A lone glutamate is the only charged side chain in an otherwise largely hydrophobic patch on our target, an NTF2 domain-containing protein. The binder modelled against that patch is a nanobody.

Target sequence: MDPDALAKAFVELYYSTFDSNRAGLASLYQDGSMLTFEGQKIQGSQNIVAKLTSLPFQQCQHSITTVDCQPSGPAGGMLVFVSGNLQLAGEQHALKFSQIVLFRNSQLAIVCLLAFASGSPE

Starting nanobody: EVQLVESGGGLVQPGRSLTLSCAASGFDIGYYLLGWYRQAPGKQRELVAAISFLSTEYADSVKGRFTISRDNAKNSIYLQMNSLRPEDTALYYCAAGDTLTFGLEYWGQGTQVTVSS

Folding the sequences together gives this model.
């Protein structure tokens, strides 16, 4: 299987779960997983999901533009970069987002979310 | 024990149809990237069709003629092959890739499809 195809499939699984059943992300994170969100470091599947479900929006839809992956380290580690748009329910303009996921021994995810307004002038 | 078992291959005339099946056991296909590959004699193995959670992909040579599908309740995937051509003659393999480990792959032993007059 092509690593790029595997990365795209993971991204589909992750964001479809995020958008449809955010609490279900607990099955994709481990106790050793870490999320960095806007400078806050959060460790452990339970804490990570609690943070993500506490965000000030309920319904959202991720639209993926870019999925890049690159081997990281000699033991099958993988770095996945994701970018796209995040549409929040009730908002007229989508936010741009990006996220970095690091797999190390398939048990560690590091996630950074950068969200920007769409490119419309104000 | 993890297994992928293909079935449905055979000898058919050009222009006819076949349906291939792949039954998985020992794991839940719902979290896997799944695909059909084929290898003709003297050729490299090539992707025919792949199916993930939300999307399907097809080789250009089969678009419009072949359809991949999945049935998670039966833990199976299928390949509907229409308008078969002699160039589709190959050994067809089912494959599954684990999206969380990036290193675990499962392959079936293959089913032969022969398209000839």
């Amino acid at each position: 299987m092509d690593p790029d195809a595997l990365a795209k499939a993971f991204v589909e699984l992750y964001y479809s779960t995020f958008d449809s059943n955010r609490a279900g992300l607990a099955s994709l994170y481990q106790d050793g997983s870490m999320l960095t969100f806007e400078g806050q470091k959060i460790q452990g599947s339970q804490n990570i999901v609690a943070k993500l479900t506490s965000l000030p929006f309920q319904q959202c839809q991720h639209s993926i533009t870019t999925v890049d992956c690159q081997p990281s380290g000699p033991a099958g580690g993988m770095l996945v970069f994701v970018s796209g748009n995040l549409q929040l329910a009730g908002e007229q303009h989508a936010l741009k987002f990006s996220q970095i996921v690091l797999f190390r021994n398939s048990q560690l995810a590091i996630v950074c979310l950068l969200a920007f307004a769409s490119g419309s002038p104000e | 024990e993890v297994q992928l078992v293909e079935s449905g291959g055979g000898l058919v005339q050009p222009g006819r149809s076949l349906t291939l099946s792949c039954a998985a056991s020992g794991f839940d296909i719902g979290y896997y990237l799944l695909g059909w590959y084929r290898q003709a004699p003297g050729k490299q193995r090539e992707l025919v069709a792949a199916i993930s959670f939300l999307s399907t992909e097809y080789a250009d040579s089969v678009k419009g003629r072949f359809t991949i599908s999945r049935d998670n309740a039966k833990n199976s995937i299928y390949l509907q092959m229409n308008s078969l051509r002699p160039e589709d003659t190959a050994l067809y393999y089912c494959a599954a890739g684990d999206t969380l480990t990036f290193g675990l792959e499962y392959w079936g032993q293959g089913t032969q499809v022969t398209v000839s007059s």

All structures and binding verdicts here are computed, and none has been checked by experiment. Numbering runs sequentially along each chain, without an antibody scheme, and residues are the nanobody's unless marked as the target's. Each round modifies the baseline, meaning the best design so far.

Is the variant with L54W and A95V predicted to be a stronger binder?

Result: No, it is predicted to be weaker. In CDR2, L54 rests against target E12 and hydrogen-bonds to it through its backbone, while A95 in CDR3 grazes target M1. The variant has no reliable pose, and neither substitution can be blamed alone.

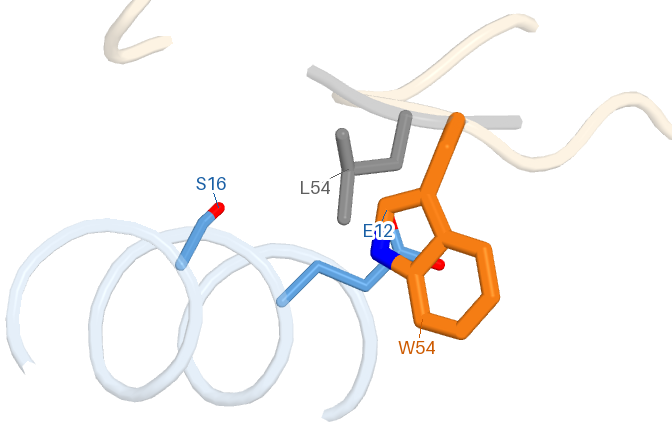
L54W beside target E12 and S16, with the old side chain gray, the new one orange and target residues blue. In every panel, a dashed line is a polar contact in that particular model; the text goes by what most predictions agree on, which may be fewer bonds.

Does G97E improve predicted binding, or is it a liability?

Result: It's a predicted liability. G97 in CDR3 only brushes target M1 and L6, and the glutamate version cannot be placed with confidence. A negative charge may be unwelcome so near target D2.

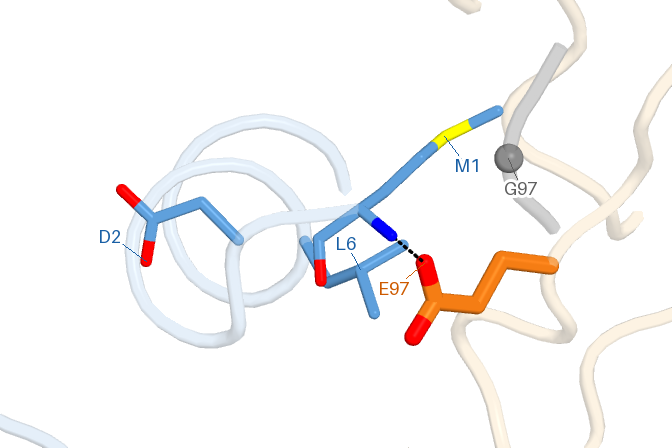
G97E with target M1, D2 and L6.

Do S52A and G97N leave modelled binding better or worse than the baseline's?

Result: Worse, in the model. S52 in CDR2 sits against target A9 and hydrogen-bonds to target E12. Alanine lacks the hydroxyl for that bond, but with no dependable pose and G97N also present, the cause stays open.

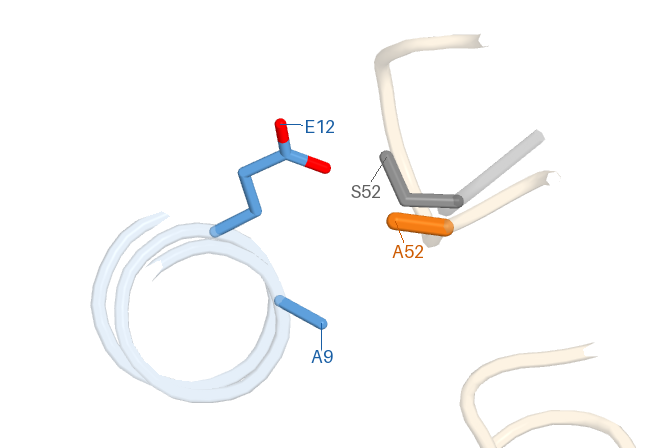
S52A with target A9 and E12.

Is the T101R variant expected to bind more strongly?

Result: Yes, stronger by prediction, and it becomes the baseline. Threonine and arginine at this CDR3 position both lean on target S106, so the contacts don't explain the gain.

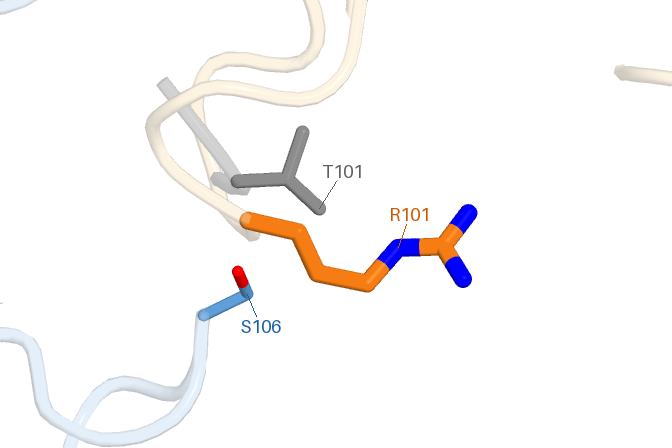
T101R next to target S106.

Does pairing L100S with F102M help computed binding, or hurt it?

Result: It hurts computed binding. In CDR3, L100 nestles against target F10 and L28, which serine merely skims. M102 keeps the phenylalanine's contacts with target L6, M78 and F103, adding target A7 and hydrogen bonds to target S106. Meanwhile, F53 and L54 lose backbone hydrogen bonds to target E12. The losses seem to outweigh the gains, though the round cannot separate the two substitutions.

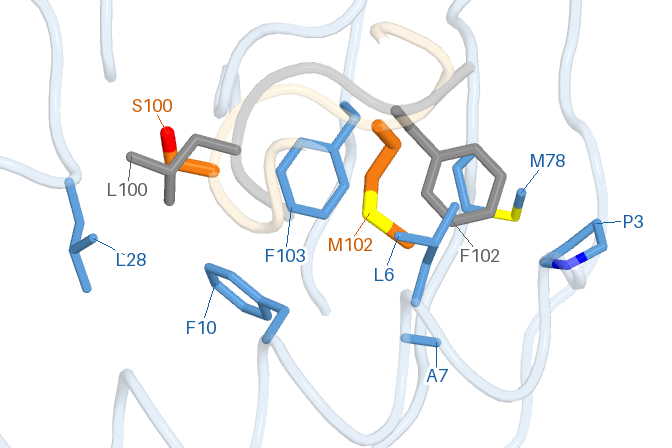
F102M and L100S among target P3, L6, A7, F10, L28, M78 and F103.

Does D98E leave predicted binding better or worse?

Result: Far worse, as predicted binding goes. D98 in CDR3 makes only glancing contact with target L6, yet one extra methylene leaves no trustworthy pose. The charge is unchanged, so loop geometry may be the issue.

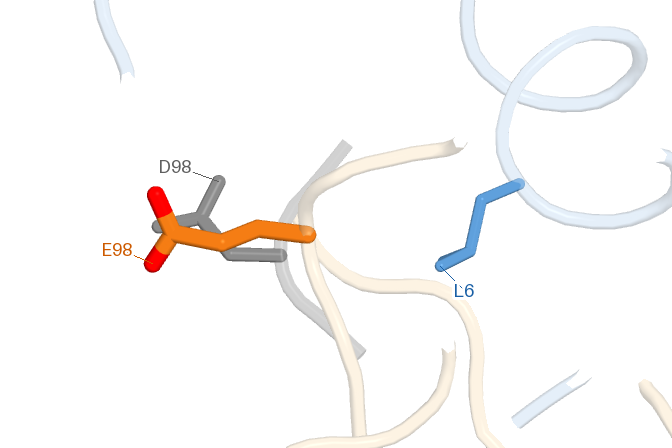
D98E near target L6, with the variant laid onto the earlier design's pose.

Is the variant carrying G30I and D98S a stronger binder in the model?

Result: Yes, it is modelled as stronger, and both substitutions join the baseline. In CDR1, I30 just reaches target L13, where glycine had no steady contact. S98 grazes target L6 as aspartate did, and E105 stops packing against target M1. These small changes don't reveal which substitution helps.

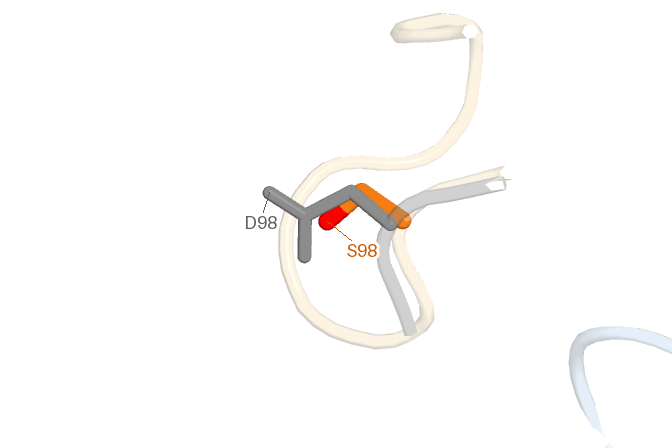
D98S, with no target residue close enough to draw.

Does S52I improve expected binding, or is it a liability?

Result: It's expected to be a major liability. Isoleucine puts a branched hydrocarbon beside target A9 and cannot make serine's hydrogen bond to target E12. Either change could explain why no convincing pose emerges.

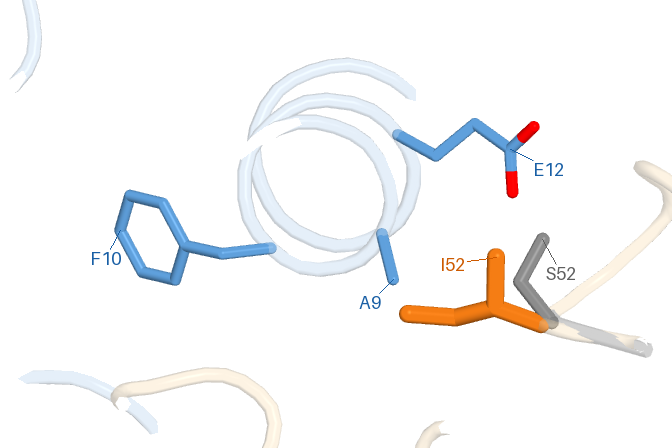
S52I overlaid on the earlier design's pose, with target A9, F10 and E12.

Is computed binding better or worse with L54D?

Result: Computed binding is much worse, with no reliable pose. Leucine lies against target E12, so aspartate would plausibly bring two negative charges together.

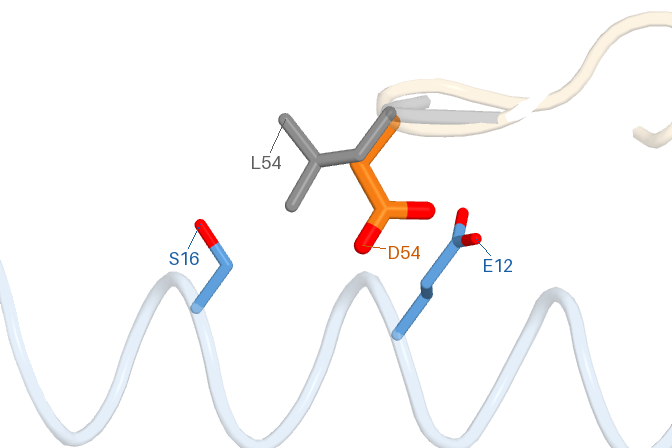
L54D overlaid on the earlier design's pose, with target E12 and S16.

Is the L100Y variant predicted to bind more tightly?

Result: No, it is predicted to be far weaker. Leucine's packing against target F10 and L28 gives way to faint contacts with target F10, F103, Q107 and L108. Serine also made only light contact here, suggesting that the spot suits a medium-sized hydrophobic side chain.

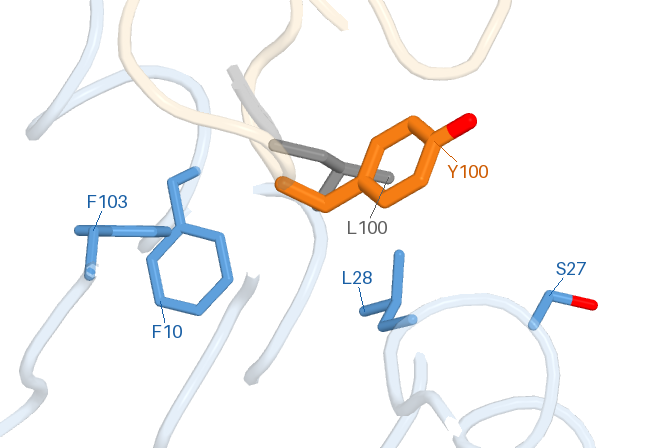
L100Y with target F10, S27, L28 and F103.

Does S52N help modelled binding, or hinder it?

Result: It greatly hinders modelled binding, and the nanobody's placement becomes uncertain. Asparagine can donate hydrogen bonds, so polarity alone seems insufficient. Fitting beside target A9 while bonding to target E12 may require serine's compactness.

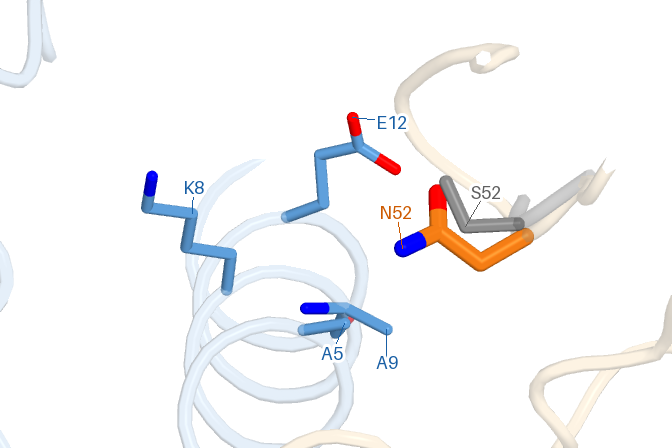
S52N overlaid on the earlier design's pose, with target A5, K8, A9 and E12.

Does T99Y leave predicted binding better or worse than the baseline's?

Result: Much worse, by prediction. T99 in CDR3 rests on target A9 and F10, and tyrosine keeps both while adding target L6 and L13. The contacts don't explain the drop, though the ring may be too bulky to sit comfortably against this helix.

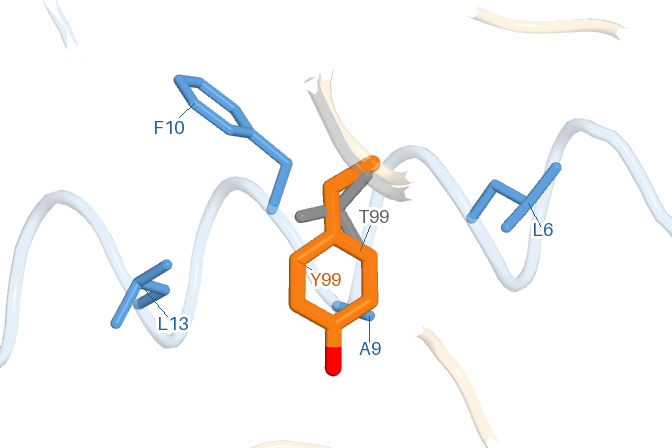
T99Y with target L6, A9, F10 and L13.

Is the variant with L33I and R101L computed to be a stronger binder?

Result: No, it is computed to be far weaker, and it lacks a dependable pose. L33 in CDR1 spans target M1, A5, L6 and A9, while R101 meets target S106. Isoleucine's different branching, the loss of arginine, or both could be responsible.

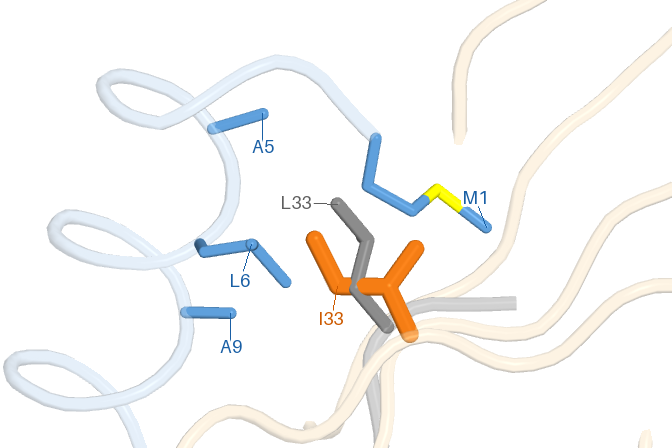
L33I with target M1, A5, L6 and A9.

Does G97Y improve predicted binding, or is it a liability?

Result: Neither; the prediction is about neutral, so the baseline keeps glycine. Tyrosine settles against target M1, which glycine only brushed, but E105 loses its hydrogen bond to that residue's backbone. The effects may cancel, and size alone now looks an unlikely explanation for G97E.

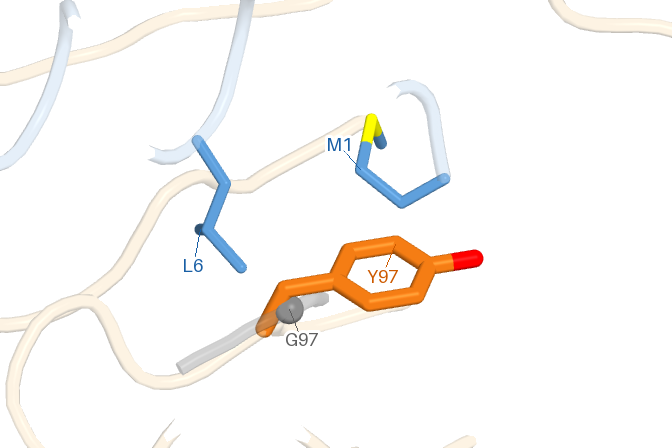
G97Y with target M1 and L6.

Is modelled binding better or worse after F53M?

Result: Far worse, in the model. F53 in CDR2 lies on target L13 and S16. With methionine the pose shifts, position 53 meets target L88, E91 and L95 instead, and R101 leaves target S106. The aromatic ring may help hold the nanobody on the helix.

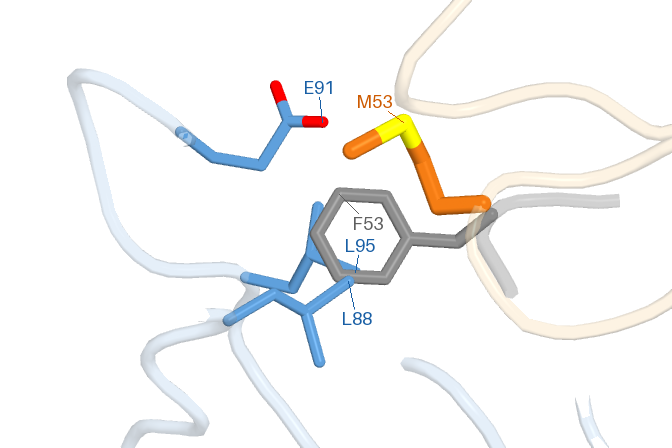
F53M with target L88, E91 and L95, the old binder laid onto the new pose.

Is the S52L variant expected to be a stronger binder?

Result: No, it is expected to be much weaker, with no credible pose. Leucine gives up the hydrogen bond to target E12 and probably crowds target A9.

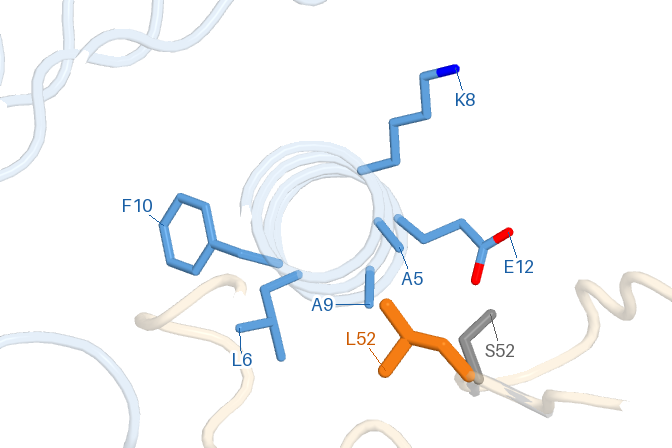
S52L overlaid on the earlier design's pose, with target A5, L6, K8, A9, F10 and E12.

Does T99V improve computed binding, or set it back?

Result: It improves computed binding and is kept. Valine rests on target A9 and F10 just as threonine did. Swapping a hydroxyl for a methyl preserves the shape and probably suits these nonpolar neighbours better, without tyrosine's bulk.

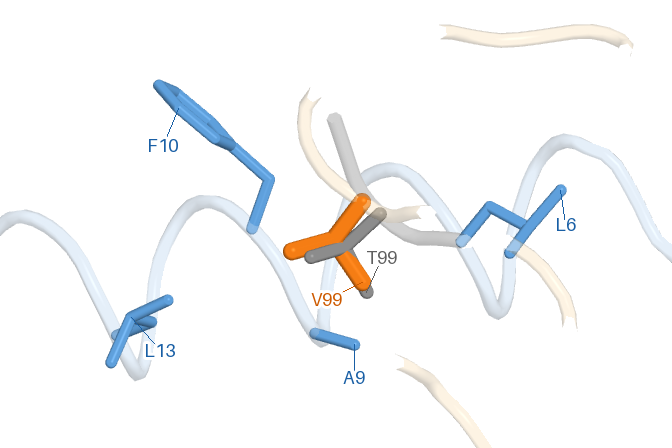
T99V with target L6, A9, F10 and L13.

The best design overall carries G30I, D98S, T99V and T101R. It has a confidently modelled interface and is predicted to bind far better than the start.

Final nanobody: EVQLVESGGGLVQPGRSLTLSCAASGFDIIYYLLGWYRQAPGKQRELVAAISFLSTEYADSVKGRFTISRDNAKNSIYLQMNSLRPEDTALYYCAAGSVLRFGLEYWGQGTQVTVSS

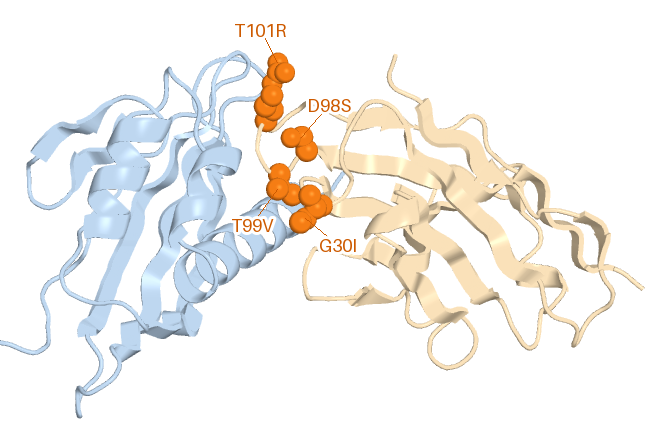
The whole final complex, with the target pale blue, the binder pale orange and side chains that differ from the start as orange spheres.

For this target, the predictions favor well-fitted hydrophobic side chains around one polar anchor. The anchor is target E12, hydrogen-bonded by S52, S55 and the backbone of L54. Nearby, aromatic F53 covers target L13 and S16, Y31 meets target L13, S27 and L28, and L33 and E105 hold the target's N-terminal end.

In CDR3, they favor compact, nonpolar V99 against target A9 and F10, and leucine at 100 against target F10 and L28. The best design also keeps F102 on target L6, A7, M78 and F103, and arginine is preferred to threonine at 101. The predictions argue against anything larger than serine at 52, methionine at 53, aspartate at 54, glutamate at 97 or 98, and tyrosine at 99 or 100.